The target was reactive intermediate/imine deaminase.

Target sequence: MPGTESHSSPSRGVVSTPRAPKAIGPYSQGIKAGDFLFTAGEAGVDPASGKLVEGGITAQTRQALENIRAILEAAGSSLRSVVKCGVFLADLADFQAMNAVYAEFFPADKGPPARTTVQAAKLPMSALVEIDAVVLLA

Starting nanobody sequence: QVQLVESGGGLVQSGDSLRLSCTASGRTVSKDDLGWYRQAPGKRRELVADIDDDGRTTYADSVKGRFTISRDNTKDTVYLQMNSLKPEDTAVYYCNALDPGTRDNYWGKGTQVTVSS

Computed backbone of the complex, before any changes:
């Protein structure tokens, strides 16, 4: 509607929630920019304790994706709107175990997001996995 | 022609309940992801709740514990039970259906919910 059009620049907003790990550096948990939301990379960190969860790659992948989910919910979005994920593994030998958990959040038969998966030289906190997401907002 | 038609909106007082319904025609939505979004004046449309074809639900933080989404696939209908309404819930509420395979979105025209203090 022309009468409701803002004269300001495209919107940019910070997303923050206590349901995801507190930022440990100069970054935001999420940034809305125009029609998109970008999340920080999320490791398998328990938001309450600030520590990596026990249970290896399976537990850490689940927690990383739950942290992303929390950021999305704080932004008025959900996993159904994710269009791209980046997955960073400490060791690509964990690819199949990571995938098994990932598929619970992004089922293969429901148009899952685009994805890049790589092995990193080292992840913060010696995490086994880190995941980020790009979201198309409603 | 696919249409989603919302009903059940209105003016209520803080603390009241409302039930919204949305019925699809021109498409069977039993395999779709269904959802409710809302838009307050001057704000971006935001997710309220969604429900997939397996019955898994997601809720916005602001409505958890107060709102419940459900579906009746035999009627191609999705519902939103809204309890303990607050003035902050005032918005136009939109029904959405998402074909998970094609990612096609279908939107209703919306129904106004107004909660007075």
């Amino acid at each position: 509607m022309p009468g409701t059009e803002s004269h300001s620049s495209p919107s940019r907003g910070v997303v923050s929630t206590p349901r995801a790990p507190k930022a440990i550096g100069p970054y935001s948990q999420g940034i809305k920019a125009g029609d998109f939301l970008f999340t920080a990379g999320e490791a398998g960190v328990d938001p309450a304790s600030g520590k990596l969860v026990e249970g290896g790659i399976t537990a850490q992948t689940r927690q990383a994706l739950e942290n992303i989910r929390a950021i999305l919910e704080a932004a008025g979005s959900s996993l159904r709107s994710v269009v791209k994920c980046g997955v960073f593994l400490a060791d690509l030998a964990d690819f199949q175990a990571m995938n098994a958990v990932y598929a619970e959040f992004f089922p293969a038969d429901k148009g899952p997001p685009a994805r890049t998966t790589v092995q990193a030289a080292k992840l913060p906190m010696s995490a086994l996995v880190e995941i980020d997401a790009v979201v198309l907002l409603a | 022609q696919v249409q989603l038609v919302e009903s059940g909106g209105g003016l209520v007082q803080s603390g009241d309940s409302l039930r919204l319904s949305c019925t699809a025609s021109g498409r069977t939505v039993s395999k779709d992801d269904l959802g409710w979004y809302r838009q307050a004046p001057g704000k971006r449309r935001e997710l309220v709740a969604d429900i997939d074809d397996d019955g898994r639900t997601t809720y916005a933080d602001s409505v958890k514990g107060r709102f419940t989404i459900s579906r009746d696939n035999t009627k191609d209908t999705v519902y939103l039970q809204m309890n303990s309404l607050k003035p902050e819930d005032t918005a136009v509420y939109y029904c959405n259906a998402l074909d998970p395979g094609t990612r096609d979105n279908y939107w209703g025209k919306g129904t106004q919910v107004t909660v007075s203090s």

All structures and effects on binding were computed by a model rather than measured.

The first design made the substitution L34→D in the binder's CDR1, where leucine had grazed target R80. Computed binding went down. The model could not place the binder reliably, so contacts offered no explanation, though a charge may have been poorly tolerated at this normally inward-facing position.

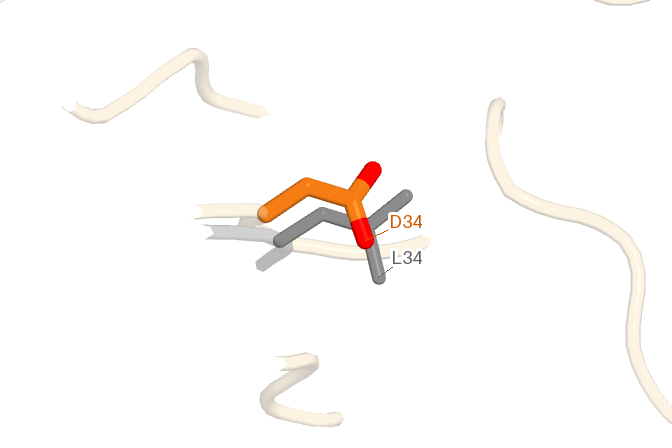
L34→D, with no target residue near enough to draw; close-ups show old side chains in gray, new ones in orange and target residues in blue. These views use one predicted model apiece and draw its polar contacts as dashes; the description keeps to bonds found in a majority of the models.

G101→P changed a CDR3 glycine that had no consistent partner on the target. It was predicted to strengthen binding, and this design became the template for further substitutions. Proline only brushed target D109, K110 and G111, so the benefit may have come from stiffening the loop.

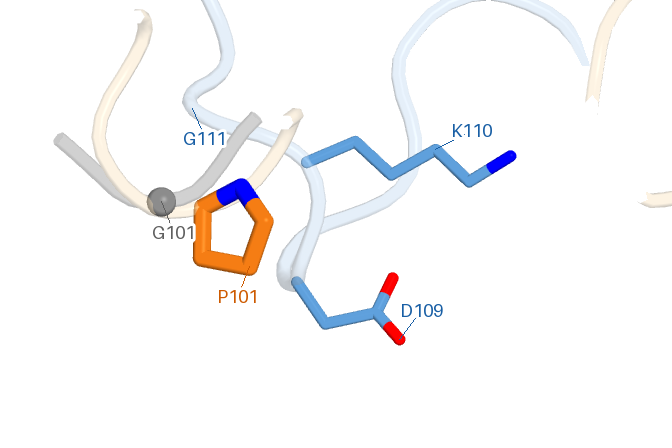
G101→P beside target D109, K110 and G111.

In CDR2, D53→Y replaced an aspartate that formed a salt bridge with target K110. The design came out behind the template in the prediction. Tyrosine lay against K110 and hydrogen-bonded to target D109, while binder R44 lost its hydrogen bond to the backbone of target A138. The larger ring may have shifted how the binder sat.

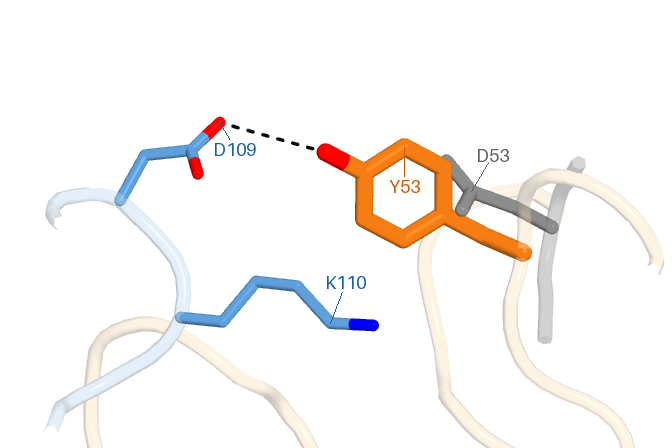
D53→Y with target D109 and K110.

Next came D33→H/L98→M/P100→S. In CDR1, D33 had skimmed target R80 and K110. In CDR3, L98 had rested on R80, and P100 on K110, with a backbone hydrogen bond to target G111. The combination was computed to be unfavorable. M98 and S100 preserved those contacts, H33 brushed only R80, and binder D54 gained a salt bridge to K110. Losing proline's rigidity was one possible cause, but no substitution could be singled out.

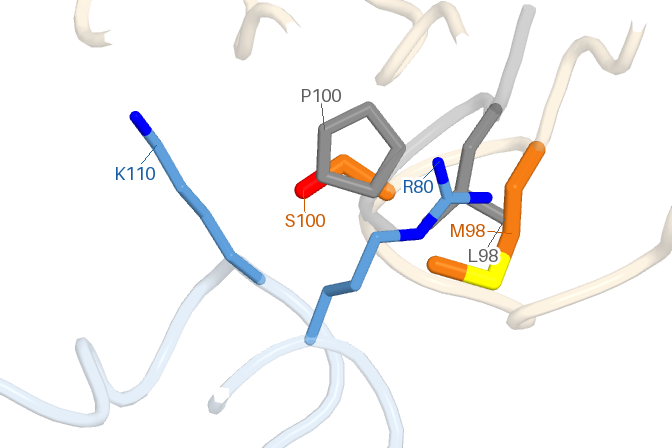
P100→S and L98→M with target R80 and K110.

L98→V shortened the binder side chain that leaned on target R80. Computed binding was essentially unchanged, and the template stayed. Valine made no lasting contact, but binder D33 now settled against R80, perhaps compensating.

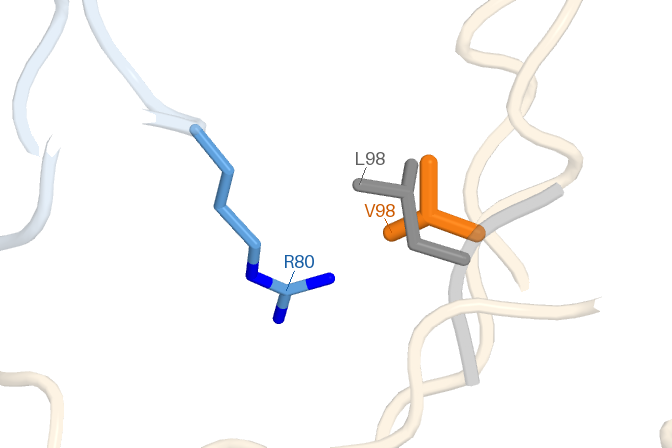
L98→V with target R80.

P100→V removed the CDR3 proline that sat against target K110 and bonded to the backbone of target G111. Computed binding fell sharply. No dependable binding arrangement emerged. Valine is similar in size and also nonpolar, which suggested that proline mattered for the backbone shape it imposed.

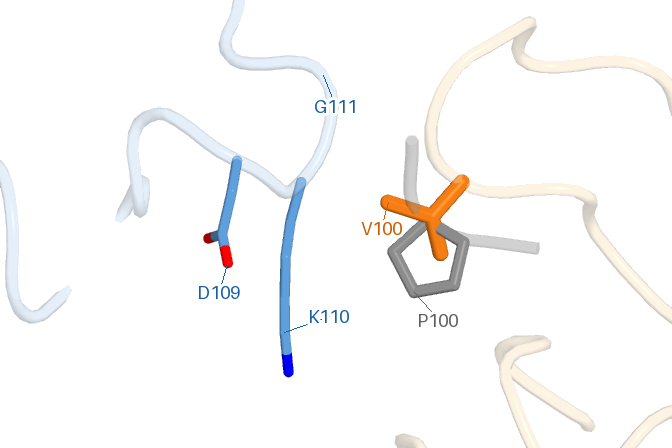
P100→V with target D109, K110 and G111.

D53→T put a small, neutral residue in place of the aspartate paired with target K110. The prediction was about level with the template, which was retained. Threonine hardly reached K110, implying that this salt bridge was dispensable and that its loss alone did not explain the earlier tyrosine result.

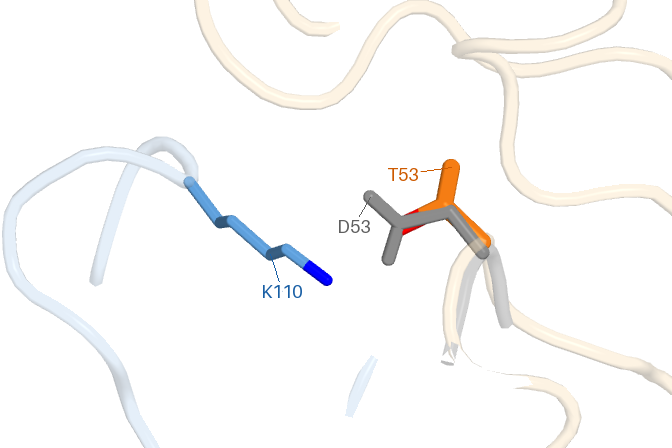
D53→T with target K110.

T58→S removed a methyl group from a CDR2 residue that lay against target E73 and S78. This was expected to enhance affinity, and the design became the template. Serine formed a hydrogen bond to E73, probably because the smaller side chain could turn its hydroxyl toward the carboxylate more easily.

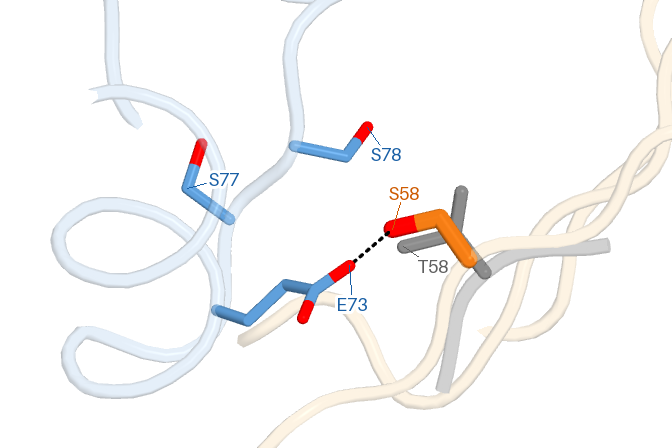
T58→S with target E73, S77 and S78.

S58→R/Y59→R/N96→W altered that serine, a neighboring tyrosine that lightly touched target E73, and a CDR3 asparagine hydrogen-bonded to target R80. The set was predicted to weaken binding greatly. The model found no convincing placement for the binder. Although arginine could in principle pair with E73, the added bulk at binder positions 58 and 96 may have crowded the interface.

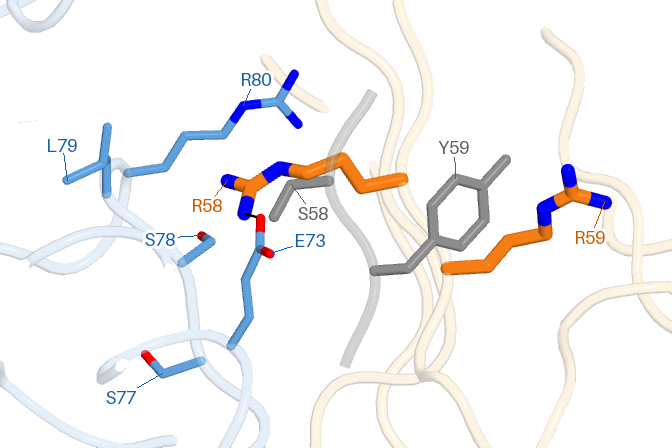
S58→R and Y59→R with target E73, S77, S78, L79 and R80.

S58→T/L98→Y/P100→S changed the binder's contact points with target E73, with R80, and with K110 and G111, respectively. It came out far behind in the prediction. T58 touched E73 without a hydrogen bond, Y98 lay on R80 and bonded to its backbone, and S100 kept proline's contacts. Binder Y37 and R103 gained hydrogen bonds, but binder L47 and D50 lost contacts with target S78, and D50 no longer packed against R80. The new bonds apparently could not offset these losses or a more flexible CDR3.

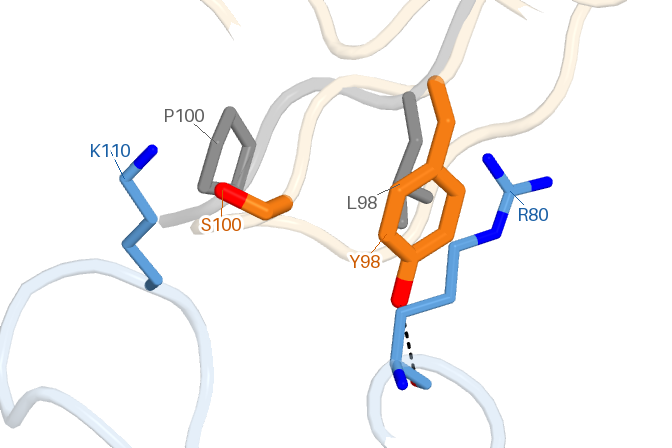
P100→S and L98→Y with target R80 and K110.

In D33→W/S58→T/L98→Y, the outgoing aspartate had been at the fringe of target R80 and K110, the serine bonded to target E73, and the leucine against R80. The design was computed to be strongly unfavorable, and its position was too uncertain to assign contacts. Sharing S58→T and L98→Y with the previous design cast suspicion on both, though only threonine had been compared in isolation.

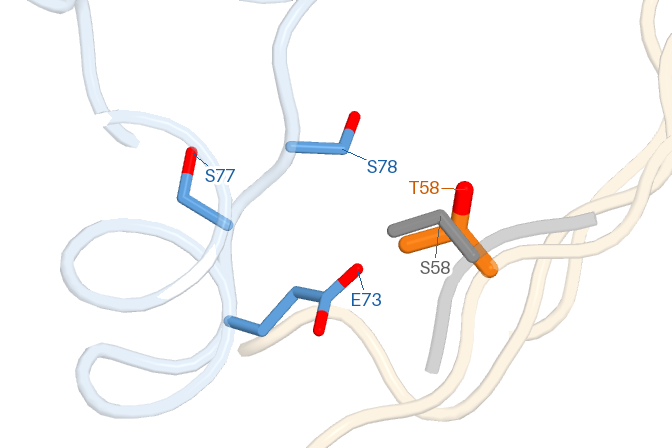
S58→T with target E73, S77 and S78.

D53→Y was then tried on the template carrying S58, again replacing the salt bridge to target K110. It was expected to reduce affinity substantially. As before, tyrosine hydrogen-bonded to target D109 and rested on K110. These contacts did not explain the size of the drop.

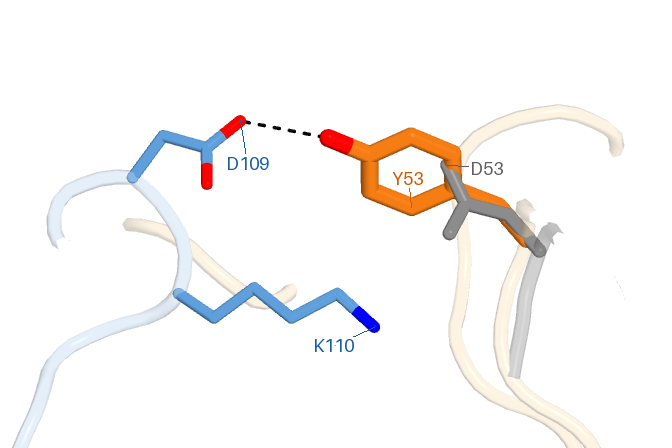
D53→Y on the S58 template, with target D109 and K110.

D53→E/Y59→F/N105→D changed the binder's aspartate paired with target K110, the tyrosine grazing target E73, and a CDR3 asparagine grazing target R80. Computed binding went down. E53 kept the salt bridge and F59 the faint contact, but D105 had no stable partner, and binder S58 lost its hydrogen bond to E73. That loss plausibly contributed, although it could not be traced to one substitution.

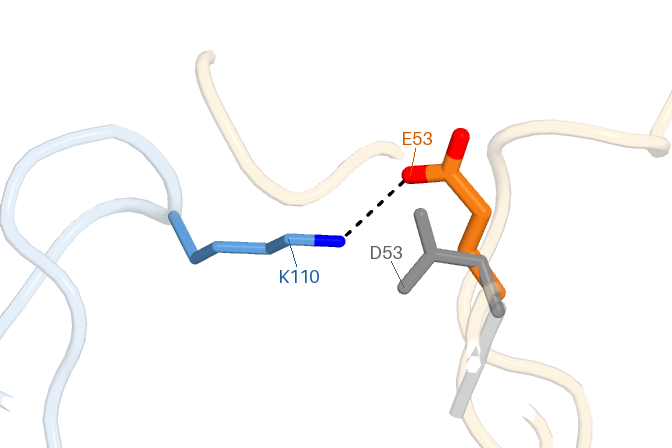
D53→E with target K110.

I51→P/D53→Y/R56→H fell entirely within CDR2. Of the old residues, only D53 had engaged the target consistently, through K110. The design came out ahead in the prediction and became the template. P51 rested on target R80, Y53 nestled against target R80, P107 and K110, and H56 lay on target R69 while hydrogen-bonding to E73. Binder D33 gained a backbone hydrogen bond to R80, as binder N96 lost its bond there. Proline may have reshaped the loop and given tyrosine a more suitable site, but the credit belonged to the set.

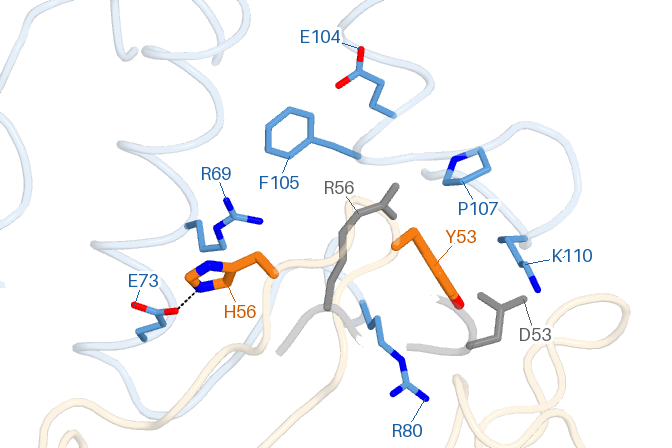
D53→Y and R56→H, with the old binder overlaid on the new pose, near target R69, E73, R80, P107 and K110.

D50→R/Y59→G/R103→N followed. In CDR2, D50 had hydrogen-bonded to target S78 and formed a salt bridge with target R80, while Y59 had just reached target E73. In CDR3, R103 had bonded to the backbone of target R80 and G111. The combination was computed to be favorable and was kept. R50 lay against R80 despite their like charges, G59 made a backbone hydrogen bond to E73, and N103 had no regular contact. Binder D32 and P51 gained backbone hydrogen bonds to R80, and binder D33 exchanged its backbone bond for a salt bridge. This reorganization around R80 may have outweighed the repulsion, though the separate effects were unresolved.

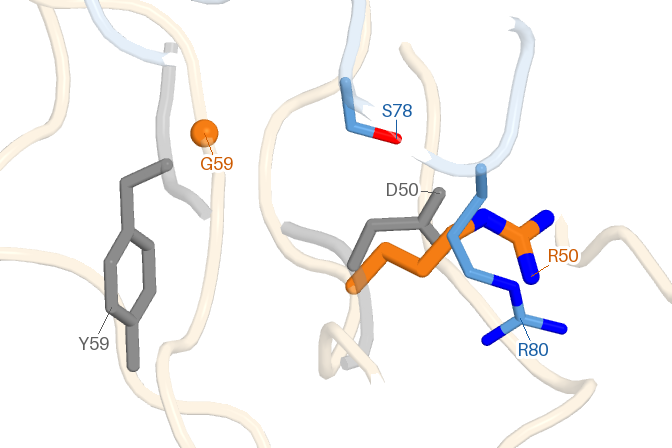
D50→R and Y59→G with target S78 and R80.

That design was the best overall, with predicted binding far stronger than at the start. It carried D50→R/I51→P/D53→Y/R56→H/T58→S/Y59→G/G101→P/R103→N.

Final sequence: QVQLVESGGGLVQSGDSLRLSCTASGRTVSKDDLGWYRQAPGKRRELVARPDYDGHTSGADSVKGRFTISRDNTKDTVYLQMNSLKPEDTAVYYCNALDPPTNDNYWGKGTQVTVSS

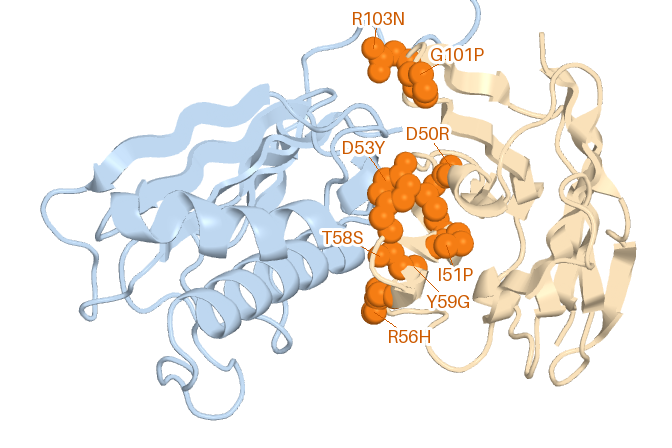
The final complex, with the target pale blue, the binder pale orange and side chains that differ from the start as orange spheres.

The predictions favored a binder that surrounded target R80 and offered hydrogen bonds to target E73. Around R80, this meant an acid at binder position 33, backbone bonds from 32 and 51, and tyrosine at 53, which was favored only alongside P51 and H56. At E73, it meant a small hydroxyl side chain at binder position 58, supported by H56 and the backbone of G59. Prolines were preferred at binder positions 100 and 101, near target K110, while the binder's acidic D52 and D54 paired with target R69.

Framework contacts present at both start and finish also appeared worth keeping, though none was tested by substitution: binder Y37 on target A138, binder L47 along target G76 and S77, and salt bridges from binder R44, D61 and K64 to target D35, R19 and E73, respectively. In the binder, the predictions disfavored aspartate at 34, valine at 100, tyrosine at 53 on its own, and the combinations that put larger residues at 58 together with bulky aromatics at 96 or 98.